# Designing a minibinder for phosphopantetheine adenylyltransferase

The target is phosphopantetheine adenylyltransferase from Lactobacillaceae, an enzyme of coenzyme A biosynthesis. Its binding site spans helices, strands and loops, mixing hydrophobic patches with polar and charged groups.

Target sequence: MTIAVYPGSFDPLTLGHLDIIERASRLFDKLIVTVGINTNKKALFTTERRVELIKRSVAHLPNVSVQAEGGLTVKFVESVGASVIVRGIRDTKDFEYESATASMNKHLNEQIETVFLMTAPKYAFISSTLLKEVMHFGGDIDSLVPQAVAEALRED

Starting 82-residue binder: MSLFEQAEKLAEEIREKFKDALKGEKGIHLEFDADGDDIEITIFFISNSEEAKKEVKEYFEKLIKKYGFDPDTFELRPLPKQ

Backbone model:
């Protein structure tokens, strides 16, 4: 009925992202999480590995699927018969940039809406930059990322 | 210069340099990604030509260096023409 798409780099998936996925999975009939295909200059994991880790982390959510996607988000949304793009917002700075993309996407296809979910306050501090710093100093990552991701980060 | 201004400058310079190869105004698209992470900007350009993809990439890299923009903020990505 209503299919939503949650696009991102997810490098890696954090507890903030997982919370958004879980909440979005309850709002829409299906949720497709797409992992951007990009350069690996700062990537912790390959695109395929990121897809795998997300799949393991959302396996308890029967209406969530995960795939790589390298094209324009709006075109992918059209191709799967979706009508909603989900994005997480931590603060007003996030909103400035995310609303600009949402406006450009609306221009490309007026039938597609962008829905913003506010990041839960307990996760608002998490970023890939913070995670990399915590890892560099040997800190606790289990409070920042799902178990599958934490295990993968310890192997590397 | 704000990241909006940087992205627009890159897009406009690429659009102008390659206007014949990219078929005018609709050959460049931007996506901003700030969800749960540092801000990343993807610049999409539409081409089926491997030669054009290489030339656009080289020019993009020169622009990043010329203007002193952070290369980790910007991703250039070719898309196939429909």
């Amino acid at each position: 009925m209503t299919i939503a798409v949650y696009p991102g780099s997810f490098d890696p998936l954090t507890l903030g992202h997982l919370d958004i996925i879980e909440r979005a999975s309850r709002l829409f009939d299906k949720l497709i999480v797409t992992v951007g295909i990009n350069t690996n200059k700062k990537a912790l994991f390959t695109t395929e590995r990121r897809v795998e880790l997300i799949k393991r982390s959302v396996a308890h959510l029967p209406n969530v699927s995960v795939q790589a996607e390298g094209g324009l988000t709006v075109k992918f949304v059209e191709s799967v018969g979706a009508s909603v793009i989900v994005r997480g917002i931590r603060d007003t700075k996030d909103f400035e940039y995310e609303s600009a993309t949402a406006s450009m996407n609306k221009h490309l296809n007026e039938q597609i809406e962008t829905v913003f979910l506010m990041t839960a306050p307990k996760y608002a501090f998490i970023s890939s930059t913070l995670l990399k710093e915590v890892m560099h100093f040997g800190g606790d990552i289990d409070s920042l990322v799902p178990q599958a991701v934490a295990e993968a980060l310890r192997e590397d | 210069m704000s990241l909006f201004e940087q992205a627009e400058k890159l897009a406009e310079e690429i659009r102008e340099k390659f206007k014949d190869a990219l078929k005018g105004e609709k050959g460049i698209h931007l996506e901003f990604d700030a969800d749960g992470d540092d801000i990343e900007i993807t610049i999409f350009f539409i081409s089926n030509s491997e030669e054009a993809k290489k030339e656009v990439k080289e020019y993009f890299e020169k622009l990043i260096k010329k203007y002193g923009f952070d290369p980790d903020t910007f991703e250039l990505r070719p898309l196939p023409k429909q």

All structures and outcomes here are computed predictions, plausible but untested by experiment. Each mutant carries substitutions in the template, meaning the best binder design so far.

## 1. p.Phe32Gln

Phe32, in the binder's first strand, rests against target Tyr97 and Met104 and forms a backbone hydrogen bond with Thr101. What does glutamine do here?

Prediction: Predicted binding is much weaker. Gln32 touches Tyr97 and bonds to its backbone but loses the other two partners, suggesting that this helical patch needs hydrophobic cover.

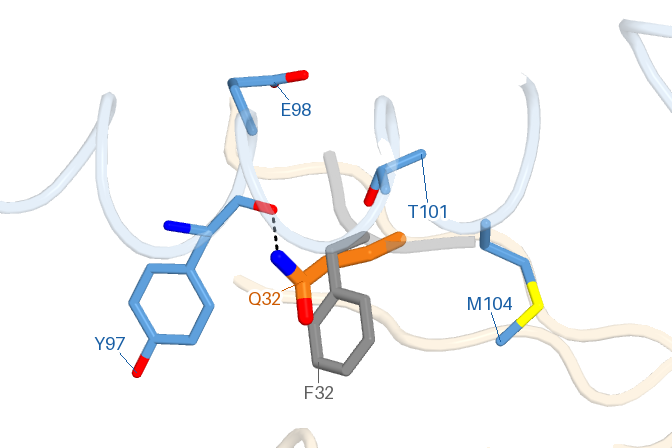
p.Phe32Gln, with the old side chain gray, the new one orange, and target residues including Tyr97 and Met104 blue. Each close-up shows one of several predicted models, with close polar atoms joined by dashes; the text counts only contacts that most of the models share.

## 2. p.Leu3Trp and p.Asp37Tyr

The binder's first-helix Leu3 touches target Tyr97, while its loop residue Asp37 hydrogen-bonds to target Arg90 and Ser128. How do two aromatics fare?

Prediction: The pair is expected to reduce affinity. Trp3 still meets Tyr97, and Tyr37 additionally reaches target Asp11, Pro12, Thr14 and His17. These added contacts do not explain the decline.

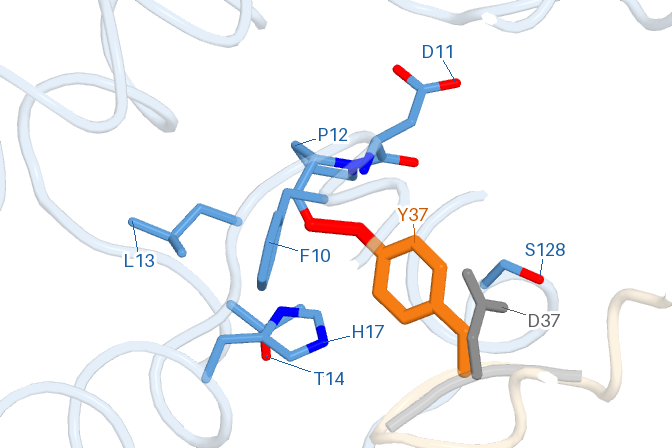
p.Asp37Tyr beside target Asp11, Pro12, Thr14, His17 and Ser128.

## 3. p.Asp33Met

Binder Asp33, in the first strand, forms a salt bridge with target Arg87 but lies near target Glu98. What if it becomes methionine?

Prediction: Predicted affinity rises, and this mutant becomes the template. Met33 nestles against target Pro7 and Arg87. Hydrophobic contact and relief from repulsion by Glu98 probably outweigh the lost salt bridge.

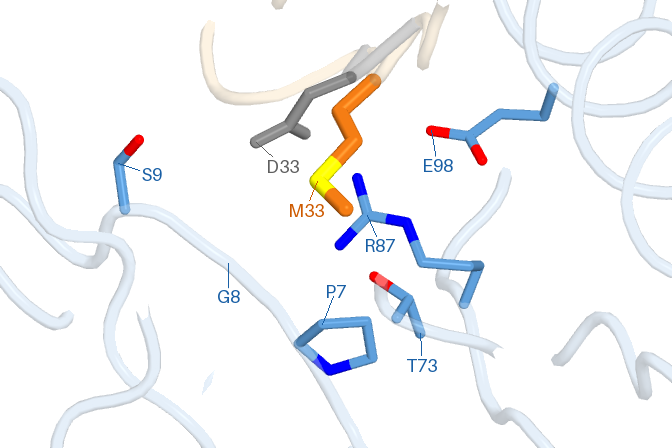
p.Asp33Met among target Pro7, Arg87 and Glu98.

## 4. p.His29Tyr and p.Asp37Glu

The binder's first-strand His29 touches target Leu72. Its Asp37 now contacts target Ser127 and hydrogen-bonds to Ser128 and Thr129. What follows from enlarging both?

Prediction: The substitutions are predicted to impair binding. Tyr29 adds contact with target Leu108, while Glu37 loses the Ser128 bond. That loss may contribute, but the two effects cannot be separated.

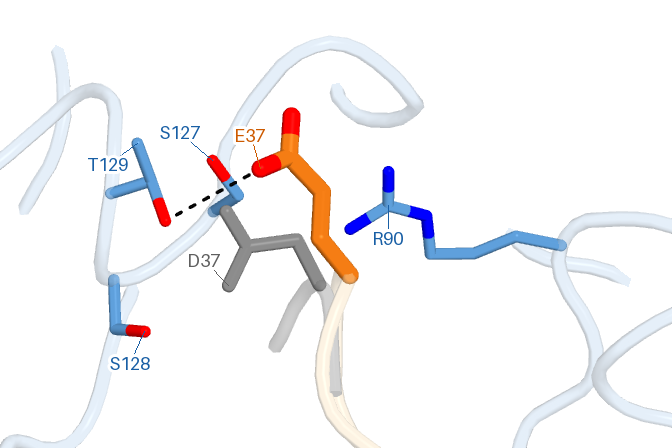
p.Asp37Glu near target Ser127, Ser128 and Thr129.

## 5. p.Glu40Asp

Glu40, in the binder's second strand, hydrogen-bonds to target Ser9 and forms a salt bridge with Lys41. Does a shorter acid change anything?

Prediction: Predicted binding is essentially unchanged, so the template keeps glutamate. Asp40 makes both interactions, so either length apparently serves.

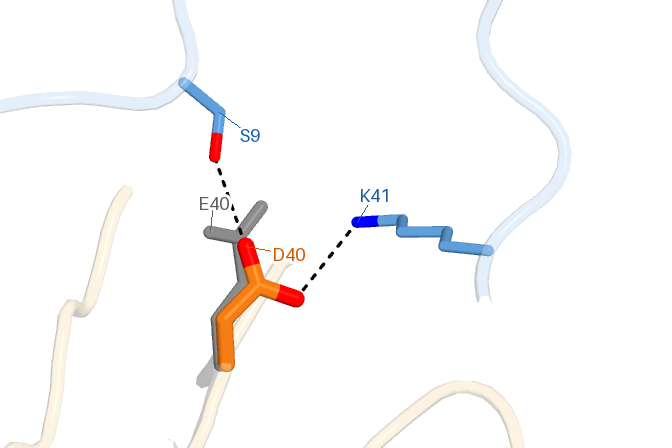
p.Glu40Asp with target Ser9 and Lys41.

## 6. p.Asp35Met and p.Phe44His

The binder's first-strand Asp35 hydrogen-bonds to target His17 and the Phe10 backbone. Its second-strand Phe44 covers target Gly71 and Leu72. How do methionine and histidine compare?

Prediction: Predicted affinity falls sharply. The mutant cannot be placed reliably on the target, leaving its contacts unknown. Removing either the acid or the hydrophobic ring could be responsible.

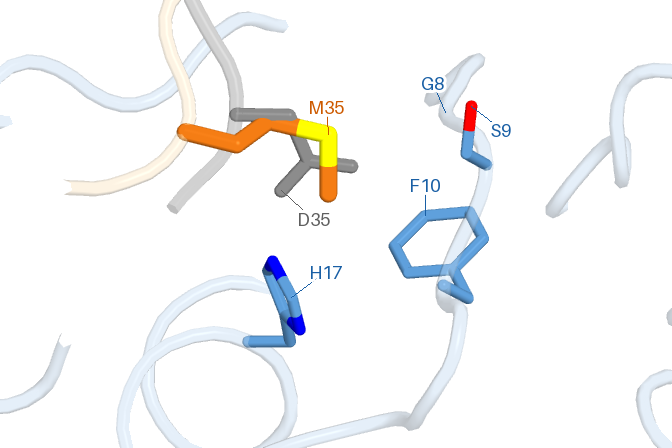
p.Asp35Met near target Phe10 and His17.

## 7. p.Glu31Gln and p.Asp35Ser

The binder's first-strand Glu31 touches target Leu72 and Thr101 and hydrogen-bonds to Thr73's backbone and side chain. Binder Asp35 bonds to target Phe10 and His17. What if both become neutral?

Prediction: Predicted binding is greatly reduced. Gln31 keeps the Thr73 bonds but loses its packing, and Ser35 only grazes target Ser9. One or both acids may help seat the strand.

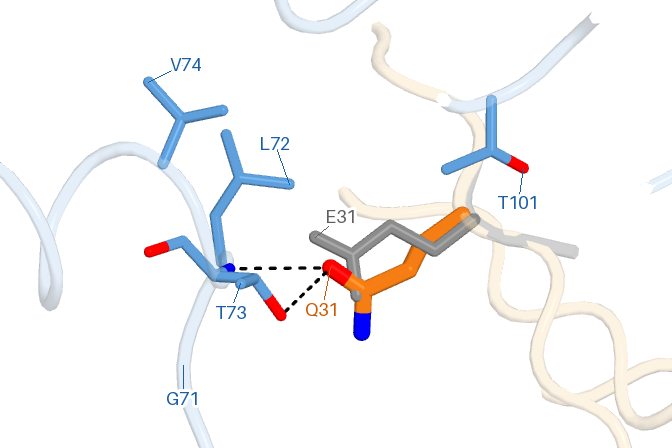
p.Glu31Gln beside target Leu72, Thr73 and Thr101.

## 8. p.Glu75Arg

Glu75, in the binder's third strand, lies along target Asn38, Thr39 and Asn40, hydrogen-bonding to the latter two. What does reversing its charge do?

Prediction: Expected affinity stays about level, and the substitution is not kept. Arg75 retains only contact with Asn40, suggesting that the lost hydrogen bonds contribute little.

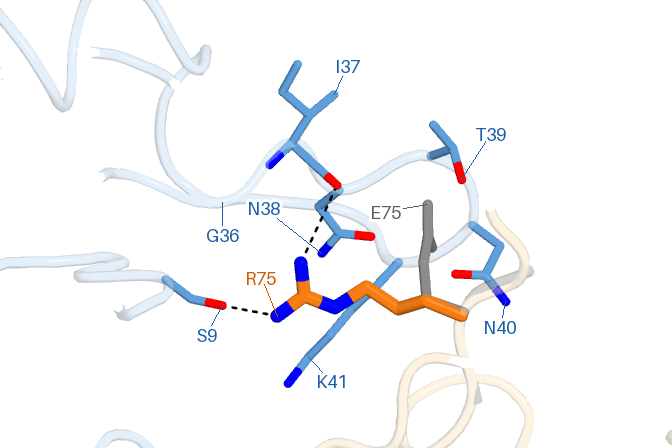
p.Glu75Arg alongside target Asn38, Thr39 and Asn40.

## 9. p.Ala34His and p.Asp72Trp

The binder's first-strand Ala34 touches target Asp94 and Glu98, with backbone hydrogen bonds to Arg87 and Glu98. Its loop residue Asp72 skims target Asn40 and Lys41. What does added bulk bring?

Prediction: The pair is expected to reduce affinity severely. His34 bonds to target Asp94 and touches Tyr97 but loses both backbone bonds, while Trp72 meets target Lys41. Histidine may crowd the strand, though tryptophan could share the blame.

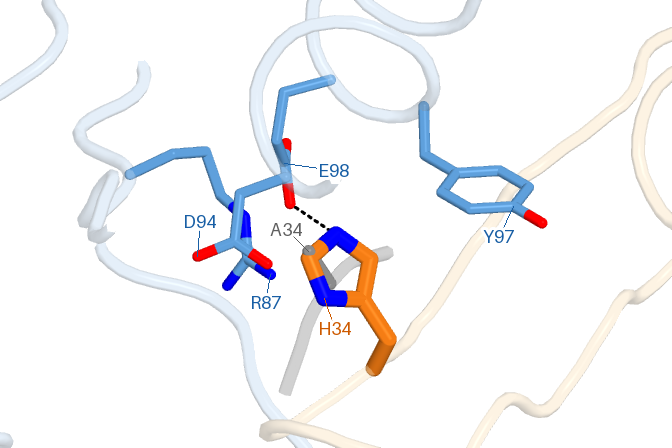
p.Ala34His among target Arg87, Asp94, Tyr97 and Glu98.

## 10. p.Phe4Tyr

Phe4, in the binder's first helix, leans on target Tyr97 and Ala100. Does adding a hydroxyl matter?

Prediction: Predicted binding is about the same, and the template stands. Tyr4 keeps only the Ala100 contact, so touching Tyr97 from here seems dispensable.

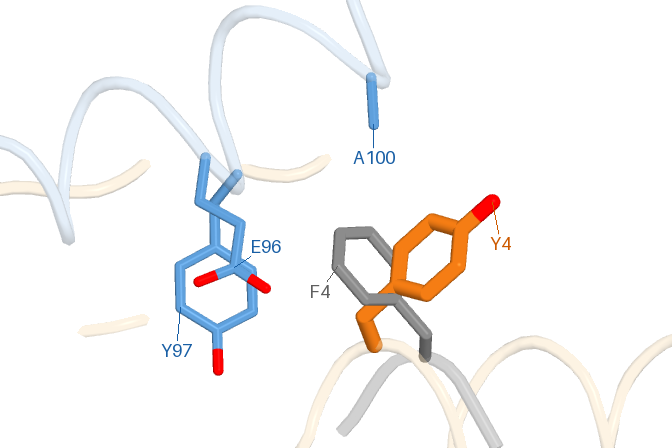
p.Phe4Tyr near target Glu96, Tyr97 and Ala100.

## 11. p.Glu31Tyr

Binder Glu31 bonds to target Thr73 while touching Leu72 and Thr101. How does tyrosine perform in its place?

Prediction: Predicted binding is far weaker. Tyr31 gains a hydrogen bond to target Asn105 but loses the one to Thr73's side chain, and binder Phe32 loses contact with target Met104. The ring probably disturbs a fit suited to glutamate's shape and charge.

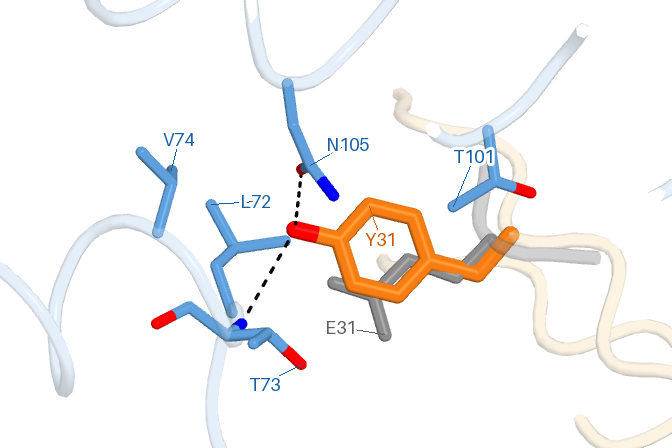
p.Glu31Tyr with target Leu72, Thr73, Thr101 and Asn105.

## 12. p.Phe44Asn

Binder Phe44 lies over target Gly71 and Leu72. What happens with a small polar amide?

Prediction: This substitution is predicted to impair binding greatly. Asn44 merely brushes Leu72, and binder Glu31 and Met33 also lose packing. This target loop likely needs a broad hydrophobic partner.

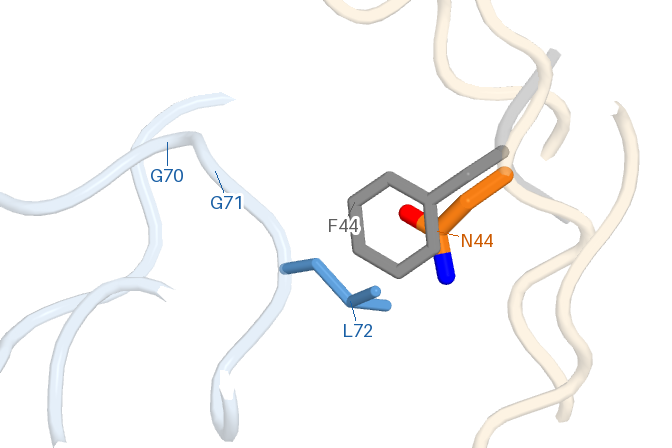
p.Phe44Asn beside target Gly70, Gly71 and Leu72.

## 13. p.Arg77Lys and p.Leu79Glu

In the binder's third strand, Arg77 hydrogen-bonds to the backbones of target Ile37 and Gly70, while Leu79 touches target Gly71 and Leu72. What do lysine and glutamate do together?

Prediction: They are expected to enhance affinity, and both join Met33 in the template. Lys77 preserves the backbone bonds, and Glu79 trades packing for a hydrogen bond to target Leu72's backbone. That bond may help, but neither substitution is tested alone.

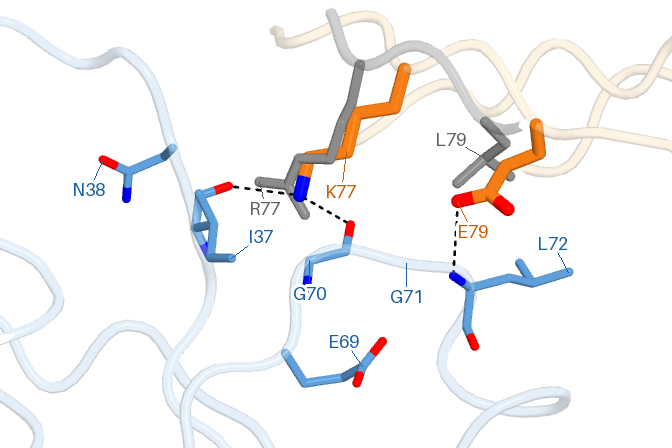
p.Arg77Lys and p.Leu79Glu near target Ile37, Gly70, Gly71 and Leu72.

## 14. p.Glu51Lys

Glu51, in the binder's second helix, has no lasting contact with the target. What is the effect of a positive charge here?

Prediction: Predicted affinity falls. Lys51 has no consistent target partner either, so contacts leave this result unexplained.

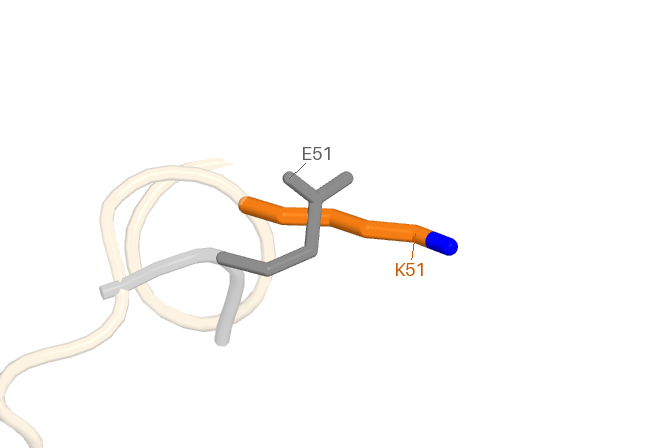
p.Glu51Lys, with no target residue near enough to show.

## 15. p.Phe4Met

Binder Phe4 now rests on target Glu96, Tyr97 and Ala100. How does a flexible chain compare with the ring?

Prediction: Predicted binding is roughly unchanged, and phenylalanine stays. Met4 reaches the same residues, suggesting that aromaticity is unnecessary here.

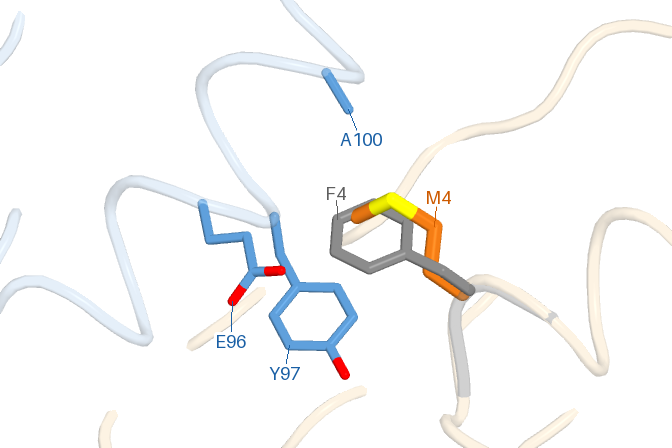
p.Phe4Met against target Glu96, Tyr97 and Ala100.

## 16. p.Glu31Asn and p.Gln82Glu

Binder Glu31 bonds to target Thr73 and touches Thr101, while the binder's terminal Gln82 scarcely reaches target Lys75. What comes of a shorter amide at 31 and an acid at 82?

Prediction: Predicted binding is much reduced, and no dependable bound arrangement emerges. Asparagine may lack the reach and charge needed at 31, although Glu82 could also contribute.

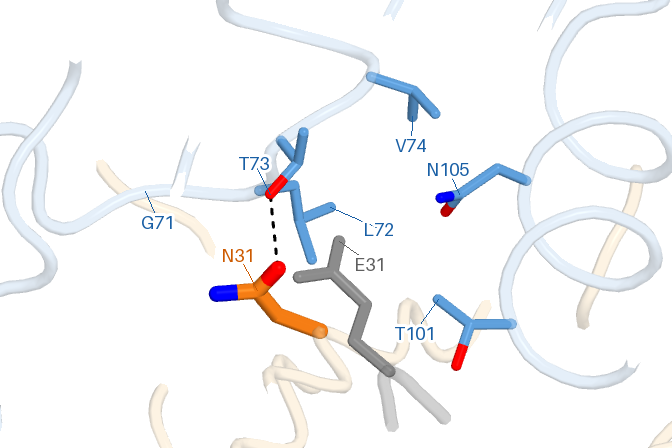
p.Glu31Asn near target Leu72, Thr73 and Thr101.

## What this target wants from a binder

The best design is mutant 13, carrying p.Asp33Met, p.Arg77Lys and p.Leu79Glu. Its predicted binding is far stronger than the starting design's, and its interface is modelled with confidence.

Final sequence: MSLFEQAEKLAEEIREKFKDALKGEKGIHLEFMADGDDIEITIFFISNSEEAKKEVKEYFEKLIKKYGFDPDTFELKPEPKQ

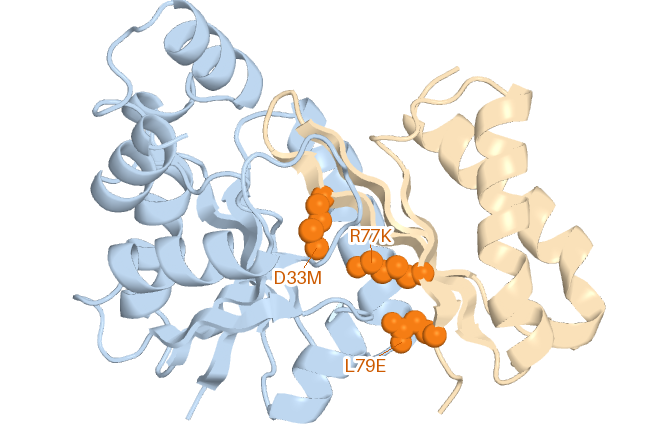
The final complex, with the target pale blue, the binder pale orange, and side chains that differ from the start as orange spheres.

The predictions favor an interface built around the binder's first strand: glutamate at 31 bonding to target Thr73, phenylalanine at 32 covering target Tyr97 and Met104, and uncharged methionine at 33 against target Pro7 and Arg87. They also favor phenylalanine at 44 over target Gly71 and Leu72, and the binder pair Lys77 and Glu79 bonding to the target's loop backbones.

Binder Ala34, Asp35 and Asp37 look worth keeping, though they change only in double mutants. Position 4 tolerates tyrosine or methionine, 40 a shorter acid, and 75 arginine.

The predictions argue against polar amides at binder positions 32 and 44, tyrosine at 31, aspartate at 33 and lysine at 51. They also caution against adding bulk simply to reach more target residues.